How does an antibody grip a surface made largely of polar side chains and exposed backbone? At this site on myroilysin from Fusarium, asparagines, glutamates and glycines lay among a few nonpolar and aromatic residues. Each polar group that a binder buries gives up water and needs a partner in return.

The target sequence was: MKITSFLASVFAAHYASAEMVYLVNSVKGNEISSGMAWYADAGSAANLARPQDYTDVTHGSNVHWEGNPVKGTFGSGVTFTSNIFSDAASKDLNKWVGSGSNGYKEFTCWKAFSNRGKPFLLYRVDGWEVYSIYYCGSKD

The starting antibody Fv was: VH: EVQLVQSGAEVKKPGASVKVSCKASGYTFTNYAMHWVRQAPGQGLEWIGGIIPFLGKAIYRRKFQGRVTMTADTSTSTVYMELSSLRSEDTAVYYCARKFGSALAYWGQGTLVTVSS VL: DVQVTQSPSSLSASVGDRVTITCRSSQSLKDSGGKPLLSWYLHKPGKAPQLLIYEASKRASGVPDRFSGSGSGTDFTLTISSLQPEDFATYYCMQDDFKELTFGQGTKVEIK

Predicted structure:
């Protein structure tokens, strides 16, 4: 039970067809980046599936997700803003850690991995391994 | 300000191991990769490997694979490089350097490791 | 495996001279934004290396205007437009290939 088990837990936490925005850190060899991965619903993220939309937040380093707003604008032109609590890094898997908005919907954000573990792989693309740090699901 | 402060000089015998530390300050430790570079006397700069602290994942230059281990302690913002089975050719100044993008922008002061019989 | 070759291995020059150092990579390597993965460093004995140029052509903070980088693909050049006394040092290029970092062998710039 590995990556699919994590994604199944995300499904259980978010009934209905919530839009998902994953706050991610990614690695290609010795290169790192942070970004946002959009999925139409939680099921679309299963089995290492690529997101339907993606935006970079940083290249060459990872962004500090906690304690400040972080913005990303998708190829669709929609901007997502995350507001992750300053103490989110200490929270365990599936704990409430903040909020987000895309200007149309409000999102609730949760810890994507155990505070005693390491982030889980969300998907791969072009040699990049993309790891989920937080995940945000739309309300309603 | 970004600072990388390394541990002091070491003298070792062939076959021993050495562990060099690099303590980071002035930035969010887990947001940047840390790399190690050495220069032996009369030689150029040689990359040894790097570590990505948020994963604890390291990548080593192939020639050092099996002899080097890099670890990160996020609670102390410190990276360690341990080189085992030391030989006289491992005598060098060892630097830690923080990576940003494709470049090594900030460097530690260097640690001289001398391997002599 | 990426191979990185600098030329020349050494050179002698006088203060005020224009100095050109070349770096050739066996592969053309760029990041996702199309930026070249090539950087230049200055190194003096007893001191840590100093980043001069990143992304082939961008000067690092605090680096004087006399230093410039150019090139793309596999061929890159560092130019010092008017050599100063503090510029006598060894210069290295470095290629990032997403797995390893590879330094050129260095170019020693000496007083004539």
């Amino acid at each position: 039970m590995k990556i699919t088990s994590f994604l199944a837990s995300v499904f259980a936490a978010h009934y209905a067809s919530a839009e998902m925005v994953y706050l991610v850190n990614s690695v290609k060899g010795n290169e790192i980046s942070s970004g946002m991965a959009w999925y139409a619903d939680a099921g679309s993220a299963a089995n290492l599936a690529r997101p339907q939309d993606y935006t970079d937040v940083t290249h060459g380093s990872n962004v500090h997700w906690e304690g400040n707003p972080v913005k990303g604008t998708f190829g669709s032109g929609v901007t997502f803003t995350s507001n992750i609590f300053s103490d989110a890094a200490s929270k365990d898997l599936n704990k409430w850690v903040g909020s987000g908005s895309n200007g149309y919907k409000e999102f609730t954000c949760w810890k994507a991995f155990s505070n005693r573990g390491k982030p889980f792989l969300l998907y791969r693309v072009d040699g990049w391994e993309v790891y989920s740090i937080y995940y945000c699901g739309s309300k309603d | 300000e970004v600072q990388l402060v390394q541990s002091g000089a070491e003298v070792k015998k062939p076959g021993a191991s050495v562990k060099v530390s690099c303590k980071a300050s002035g930035y969010t430790f887990t947001n940047y990769a840390m790399h190690w570079v050495r220069q032996a006397p009369g030689q150029g700069l040689e990359w040894i490997g790097g570590i990505i602290p948020f994963l604890g994942k390291a990548i080593y230059r192939r020639k050092f694979q099996g002899r080097v281990t890099m670890t990160a302690d996020t609670s102390t913002s410190t990276v360690y490089m341990e080189l085992s089975s030391l030989r006289s050719e491992d005598t060098a100044v060892y630097y830690c350097a923080r990576k940003f993008g494709s470049a090594l922008a900030y460097w530690g002061q260097g640690t001289l490791v001398t391997v002599s019989s | 495996d990426v191979q990185v070759t600098q030329s020349p291995s050494s050179l002698s020059a006088s203060v005020g001279d224009r100095v050109t150092i070349t770096c050739r990579s066996s592969q053309s390597l760029k990041d996702s934004g199309g930026k070249p993965l090539l950087s230049w460093y200055l190194h003096k004995p007893g001191k840590a290396p100093q980043l001069l140029i990143y992304e082939a052509s961008k000067r690092a903070s605090g680096v004087p205007d006399r230093f410039s980088g150019s090139g793309s693909g596999t061929d890159f050049t560092l130019t010092i437009s008017s050599l100063q006394p503090e510029d006598f040092a060894t210069y290295y290029c470095m290629q990032d290939d997403f797995k390893e970092l590879t330094f050129g062998q260095g170019t020693k710039v000496e007083i004539k």

Every structure and binding effect described here was computed, and none was measured. Numbering runs sequentially along each chain.

At the start, heavy-chain Phe54 in CDR-H2 rested against target Asn25, Val27, Asn62, Pro119 and Tyr131. CDR-H3 and CDR-L3 converged on target Asn30 and Glu31, while backbone hydrogen bonds reached target Gly60 and Asn62. Each variant was built on, and compared with, the best design so far, the working design.

Predicted binding after heavy-chain p.Tyr32Phe + heavy-chain p.Leu55Arg + light-chain p.Leu101Trp was greatly reduced. The original residues had touched target Ser61, Tyr131 and, marginally, Asn30, respectively. No reliable pose emerged, so there were no new contacts to interpret, and this variant alone could not apportion blame.

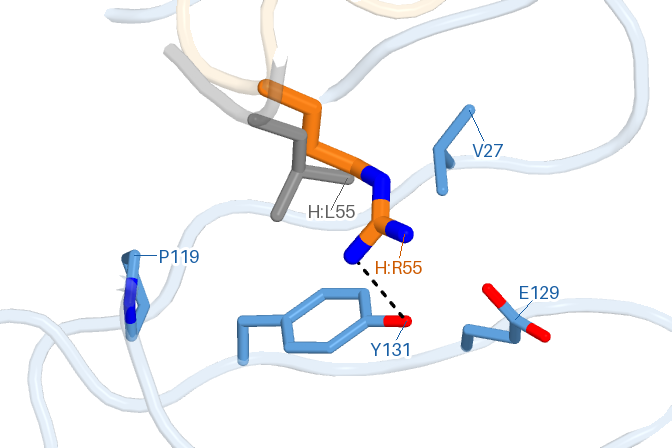
Heavy-chain p.Leu55Arg is shown with the old side chain in gray, the new one in orange, and target Val27, Pro119, Glu129 and Tyr131 in blue. Only one of the repeated predictions is pictured each time, with dashes for its possible hydrogen bonds; the text counts only contacts that most of the models share.

Following light-chain p.Leu101Trp alone, the modelled complex showed severely impaired binding. This CDR-L3 leucine had only grazed target Asn30, yet with tryptophan the antibody could not be placed confidently. Perhaps there was no room for an indole ring.

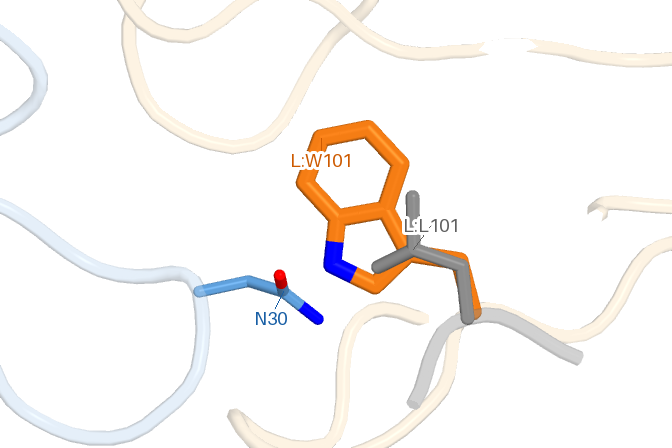
Light-chain p.Leu101Trp is shown beside target Asn30.

For light-chain p.Asp96Ser, the computed consequence was a large loss of binding. The aspartate had sat near target Glu31, so removing its charge might have eased repulsion. Instead the pose became uncertain. The contacts did not explain this, though the aspartate may have helped shape CDR-L3.

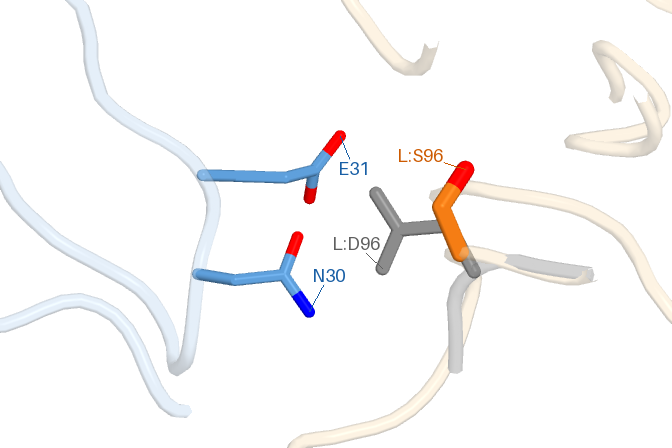
Light-chain p.Asp96Ser appears with target Asn30 and Glu31.

Following heavy-chain p.Gly101His + light-chain p.Ser32Leu + light-chain p.Phe98Leu, the complex was predicted to be less stable. Heavy-chain His101 kept the backbone bond to target Gly60 and added a hydrogen bond to the backbone of target His59. Light-chain Leu32 traded a hydrogen bond to target His59 for packing against it and target Trp128, while light-chain Leu98 preserved its predecessor's contacts. No single culprit stood out.

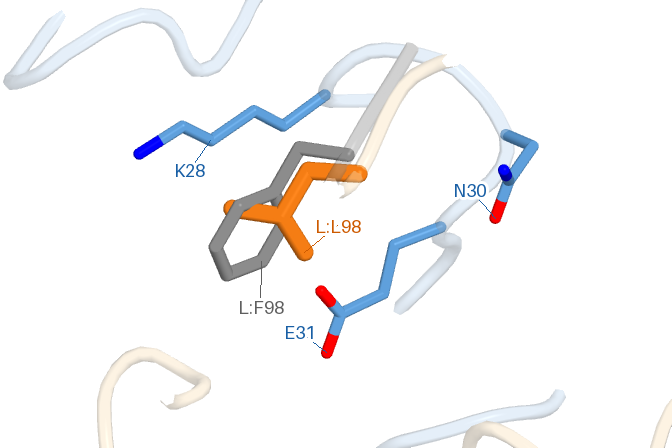
Light-chain p.Phe98Leu is drawn with target Lys28, Asn30 and Glu31.

When heavy-chain p.Phe54Asn + heavy-chain p.Phe100Gln + light-chain p.Phe98Asn were introduced, predicted binding weakened sharply. The rings had covered the patch around target Val27, target Ser61 and target Glu31, respectively. With amides in their place, no trustworthy pose remained, plausibly because so much nonpolar surface disappeared at once.

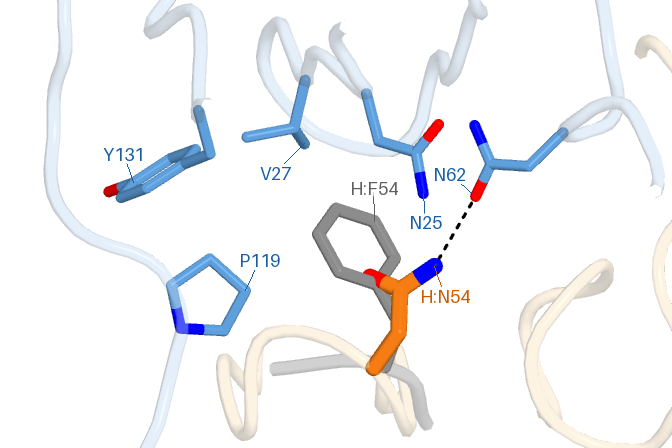
Heavy-chain p.Phe54Asn is shown among target Asn25, Val27, Asn62, Pro119 and Tyr131.

Next came light-chain p.Leu37Lys, and predicted binding improved. This CDR-L1 leucine had made no lasting target contact, whereas lysine formed a salt bridge with target Glu31, probably the source of the gain. Target Asn30 also picked up packing from heavy-chain Ile59 and another hydrogen bond from the backbone of light-chain Phe98. This variant became the working design.

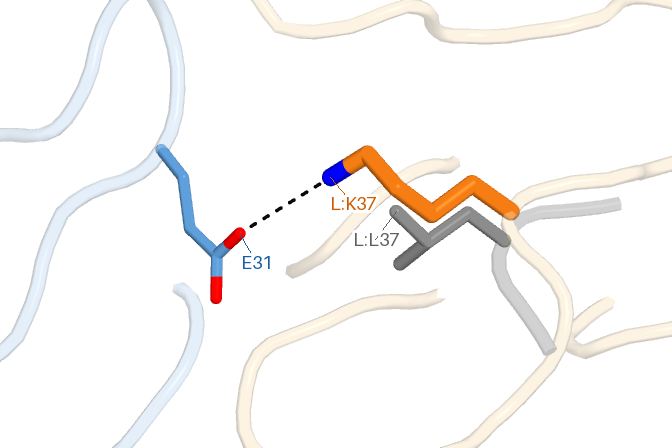
Light-chain p.Leu37Lys appears beside target Glu31.

Computed binding after heavy-chain p.Phe100Glu was essentially unchanged. The CDR-H3 ring had lain against target Gly60 and Ser61, while glutamate merely brushed that glycine, suggesting that the packing contributed little. The mutation was set aside.

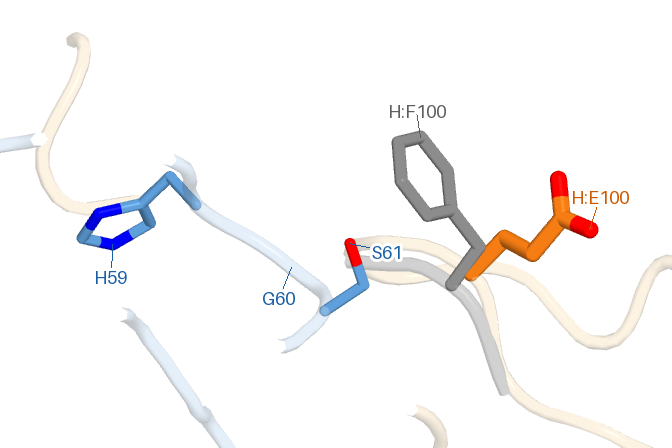
Heavy-chain p.Phe100Glu is drawn with target His59, Gly60 and Ser61.

Following heavy-chain p.Leu55Pro + light-chain p.Phe98Thr, the modelled complex showed impaired binding. Light-chain Thr98 kept its backbone bonds to target Asn30 but no longer covered target Glu31. Heavy-chain Pro55 touched target Pro119 as well as Tyr131, and its neighbour, heavy-chain Phe54, left target Asn25, Val27 and Asn62 for Phe113 and Ile133. Either the displaced ring or the missing one could have been responsible.

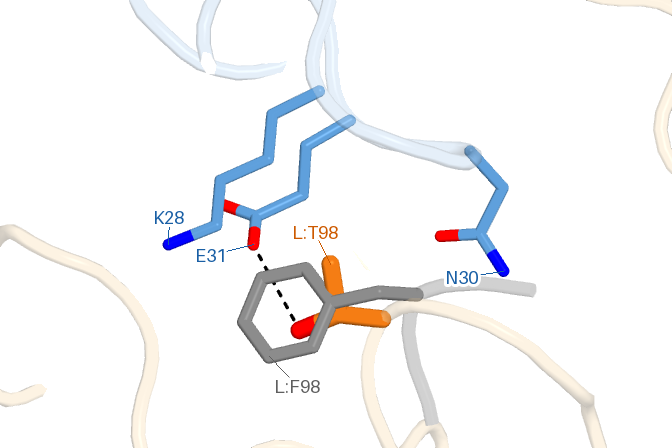
Light-chain p.Phe98Thr is shown with target Lys28, Asn30 and Glu31.

For light-chain p.Asp96His + p.Asp97Gly + p.Phe98Tyr, the prediction was a large loss of binding. In the working design, light-chain Asp96 hydrogen-bonded to target Asn30, light-chain Asp97 had no steady target partner, and light-chain Phe98 engaged target Lys28, Asn30 and Glu31. The variant had no dependable pose, perhaps because consecutive changes reshaped CDR-L3.

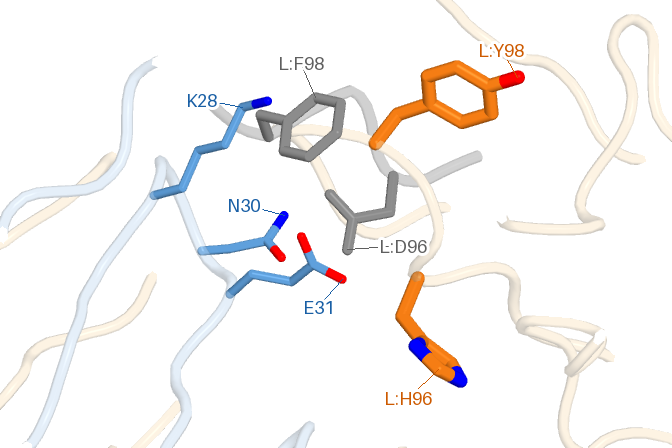
Light-chain p.Asp96His + p.Phe98Tyr appear with target Lys28, Asn30 and Glu31.

Following heavy-chain p.Asn31Asp + p.Phe54Tyr, the computed complex was less stable. The aspartate retained CDR-H1's hold on target Asn62 and also reached His64. The tyrosine kept target Asn25 and Pro119 but lost Val27, Asn62 and Tyr131, and heavy-chain Lys99 lost a hydrogen bond to target Asn30. The added hydroxyl may have fitted poorly, although it was not tested alone.

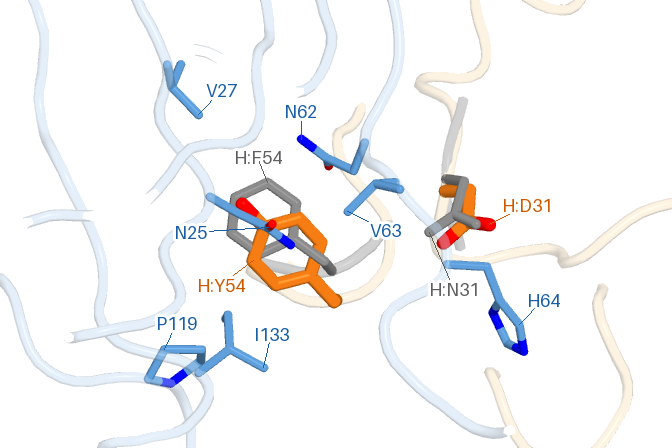
Heavy-chain p.Asn31Asp + p.Phe54Tyr are drawn with target residues including Asn25, Val27, Asn62, His64 and Pro119.

When heavy-chain p.Leu55Val was introduced, predicted binding stayed about the same. Valine leaned on target Tyr131 as leucine had, so a shorter aliphatic side chain apparently sufficed. The working design kept leucine.

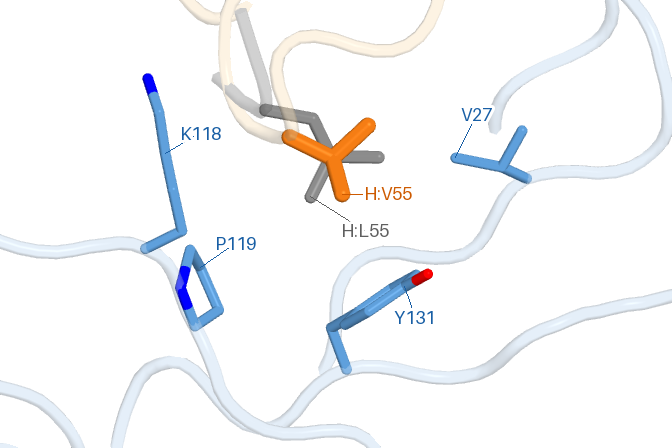
Heavy-chain p.Leu55Val is shown with target Val27, Lys118, Pro119 and Tyr131.

Next came heavy-chain p.Ile52Thr + heavy-chain p.Phe54Leu + light-chain p.Glu100Ala, and predicted binding held. Threonine only skimmed target Val27 and Ile32, where isoleucine had packed. Leucine kept just target Pro119 among the ring's partners, but its backbone bonded to target Lys118. Alanine, like glutamate, scarcely reached target Asn30. The contacts did not clearly explain why so much lost packing was tolerated, and the working design stayed unchanged.

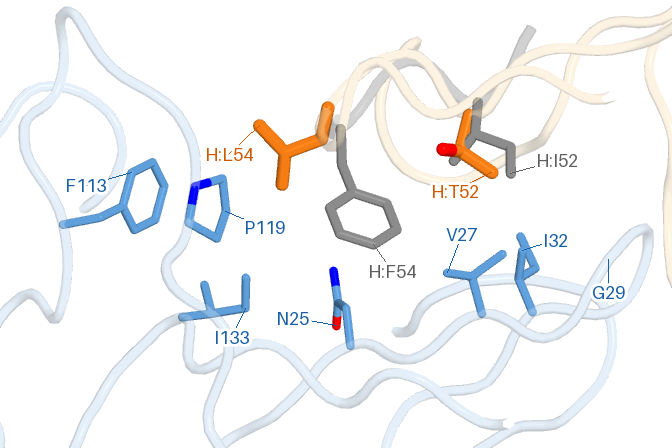
Heavy-chain p.Ile52Thr + p.Phe54Leu appear with target residues including Asn25, Val27, Ile32 and Pro119.

Predicted binding after heavy-chain p.Phe100Glu + p.Ala103Lys was improved. Glutamate again gave up the ring's packing on target Gly60 and Ser61, and neither alanine nor lysine touched the target consistently. Since the glutamate alone had made little difference, the gain pointed to the lysine, at least in this pairing. The contacts offered no explanation, though an effect on CDR-H3 shape or charge was possible. Both mutations were carried forward.

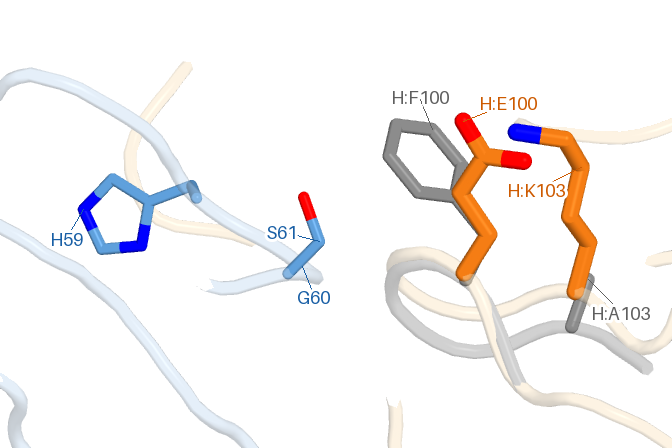
Heavy-chain p.Phe100Glu + p.Ala103Lys are drawn with target His59, Gly60 and Ser61.

Following heavy-chain p.His35Thr + light-chain p.Leu29Ile + light-chain p.Ser32Pro, the modelled complex showed improved binding. Proline packed against target His59 where serine had hydrogen-bonded, and may have stiffened CDR-L1. Threonine gave up histidine's contact with target Asn30, and light-chain position 29 still had no steady target contact. Heavy-chain Lys99 and light-chain Asp96 each lost a hydrogen bond to target Asn30, but the lysine now packed against it and salt-bridged to target Glu31. The credit could not be divided, and all three mutations entered the working design.

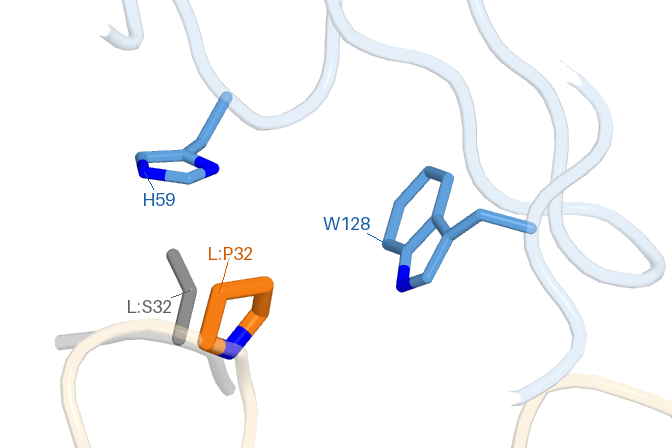
Light-chain p.Ser32Pro is shown with target His59 and Trp128.

For heavy-chain p.Ile52Asn + p.Phe54Tyr + p.Lys103Ala, the computed consequence was a large loss of binding. Asparagine hardly reached isoleucine's partners, target Val27 and Ile32. Tyrosine left target Asn25, Val27 and Tyr131, keeping Pro119 and gaining Ile133. Position 103 of the heavy chain still lacked a steady target contact. Looser CDR-H2 packing and removal of the lysine may both have mattered.

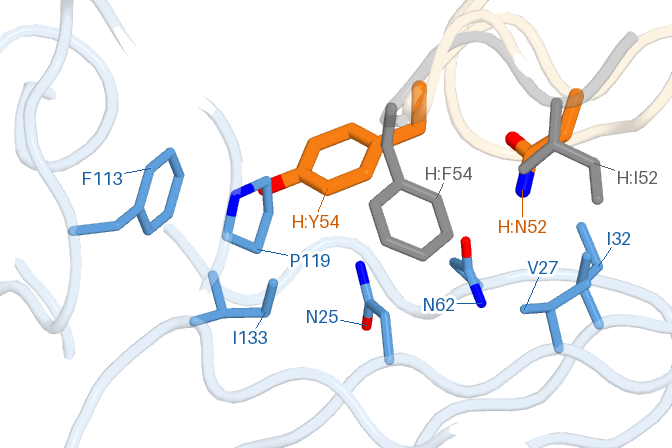
Heavy-chain p.Ile52Asn + p.Phe54Tyr appear with target residues including Val27, Ile32, Pro119 and Ile133.

Following heavy-chain p.Gly50Ala, the complex was predicted to be about equally stable. Both residues only grazed target Asn30, while heavy-chain Lys99 moved its hydrogen bond from that asparagine's backbone to its side chain. The methyl group seemed tolerated but was not kept.

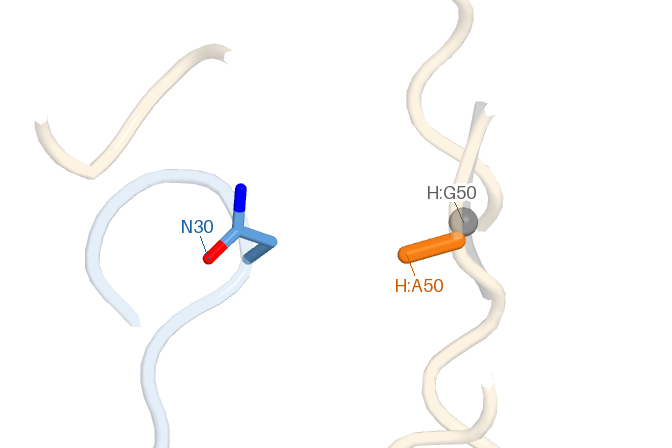
Heavy-chain p.Gly50Ala is drawn beside target Asn30.

The best design overall carried heavy-chain p.His35Thr + p.Phe100Glu + p.Ala103Lys and light-chain p.Leu29Ile + p.Ser32Pro + p.Leu37Lys. It was predicted to bind far better than the start, with a confidently modelled interface.

Its sequence was: VH: EVQLVQSGAEVKKPGASVKVSCKASGYTFTNYAMTWVRQAPGQGLEWIGGIIPFLGKAIYRRKFQGRVTMTADTSTSTVYMELSSLRSEDTAVYYCARKEGSKLAYWGQGTLVTVSS VL: DVQVTQSPSSLSASVGDRVTITCRSSQSIKDPGGKPKLSWYLHKPGKAPQLLIYEASKRASGVPDRFSGSGSGTDFTLTISSLQPEDFATYYCMQDDFKELTFGQGTKVEIK

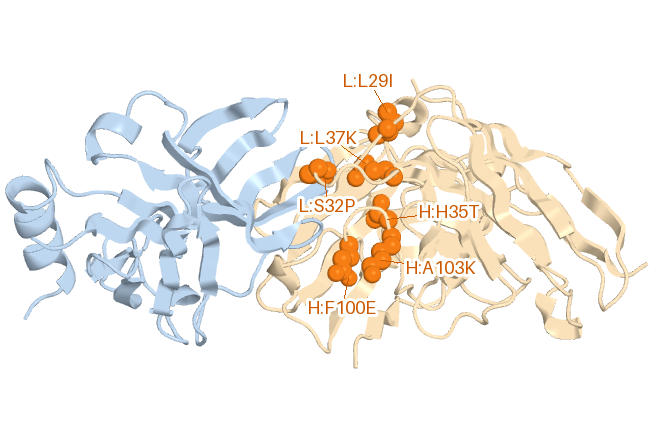
The whole final complex shows the target in pale blue and the binder in pale orange, with side chains that differ from the start as orange spheres.

So what did this target want? The predictions favored positive charge at target Glu31, supplied by light-chain Lys37 and heavy-chain Lys99, while heavy-chain Lys57 paired with target Glu129. Backbone hydrogen bonds tied light-chain Phe98 and Lys99 to target Asn30, heavy-chain Gly101 to target Gly60, and heavy-chain Asn31 to target Asn62. Nonpolar side chains at heavy-chain 52, 54 and 55 covered target Val27, Ile32, Pro119 and Tyr131, with some tolerance for smaller ones. Heavy-chain Lys103 and light-chain Pro32 were favored in their combinations, and heavy-chain 100 needed no ring.

The predictions argued most directly against tryptophan at light-chain 101 and serine at light-chain 96, however awkward the aspartate there looked. They also disfavored tyrosine or asparagine at heavy-chain 54 and every tested replacement of light-chain Phe98, although those changes only ever came alongside others.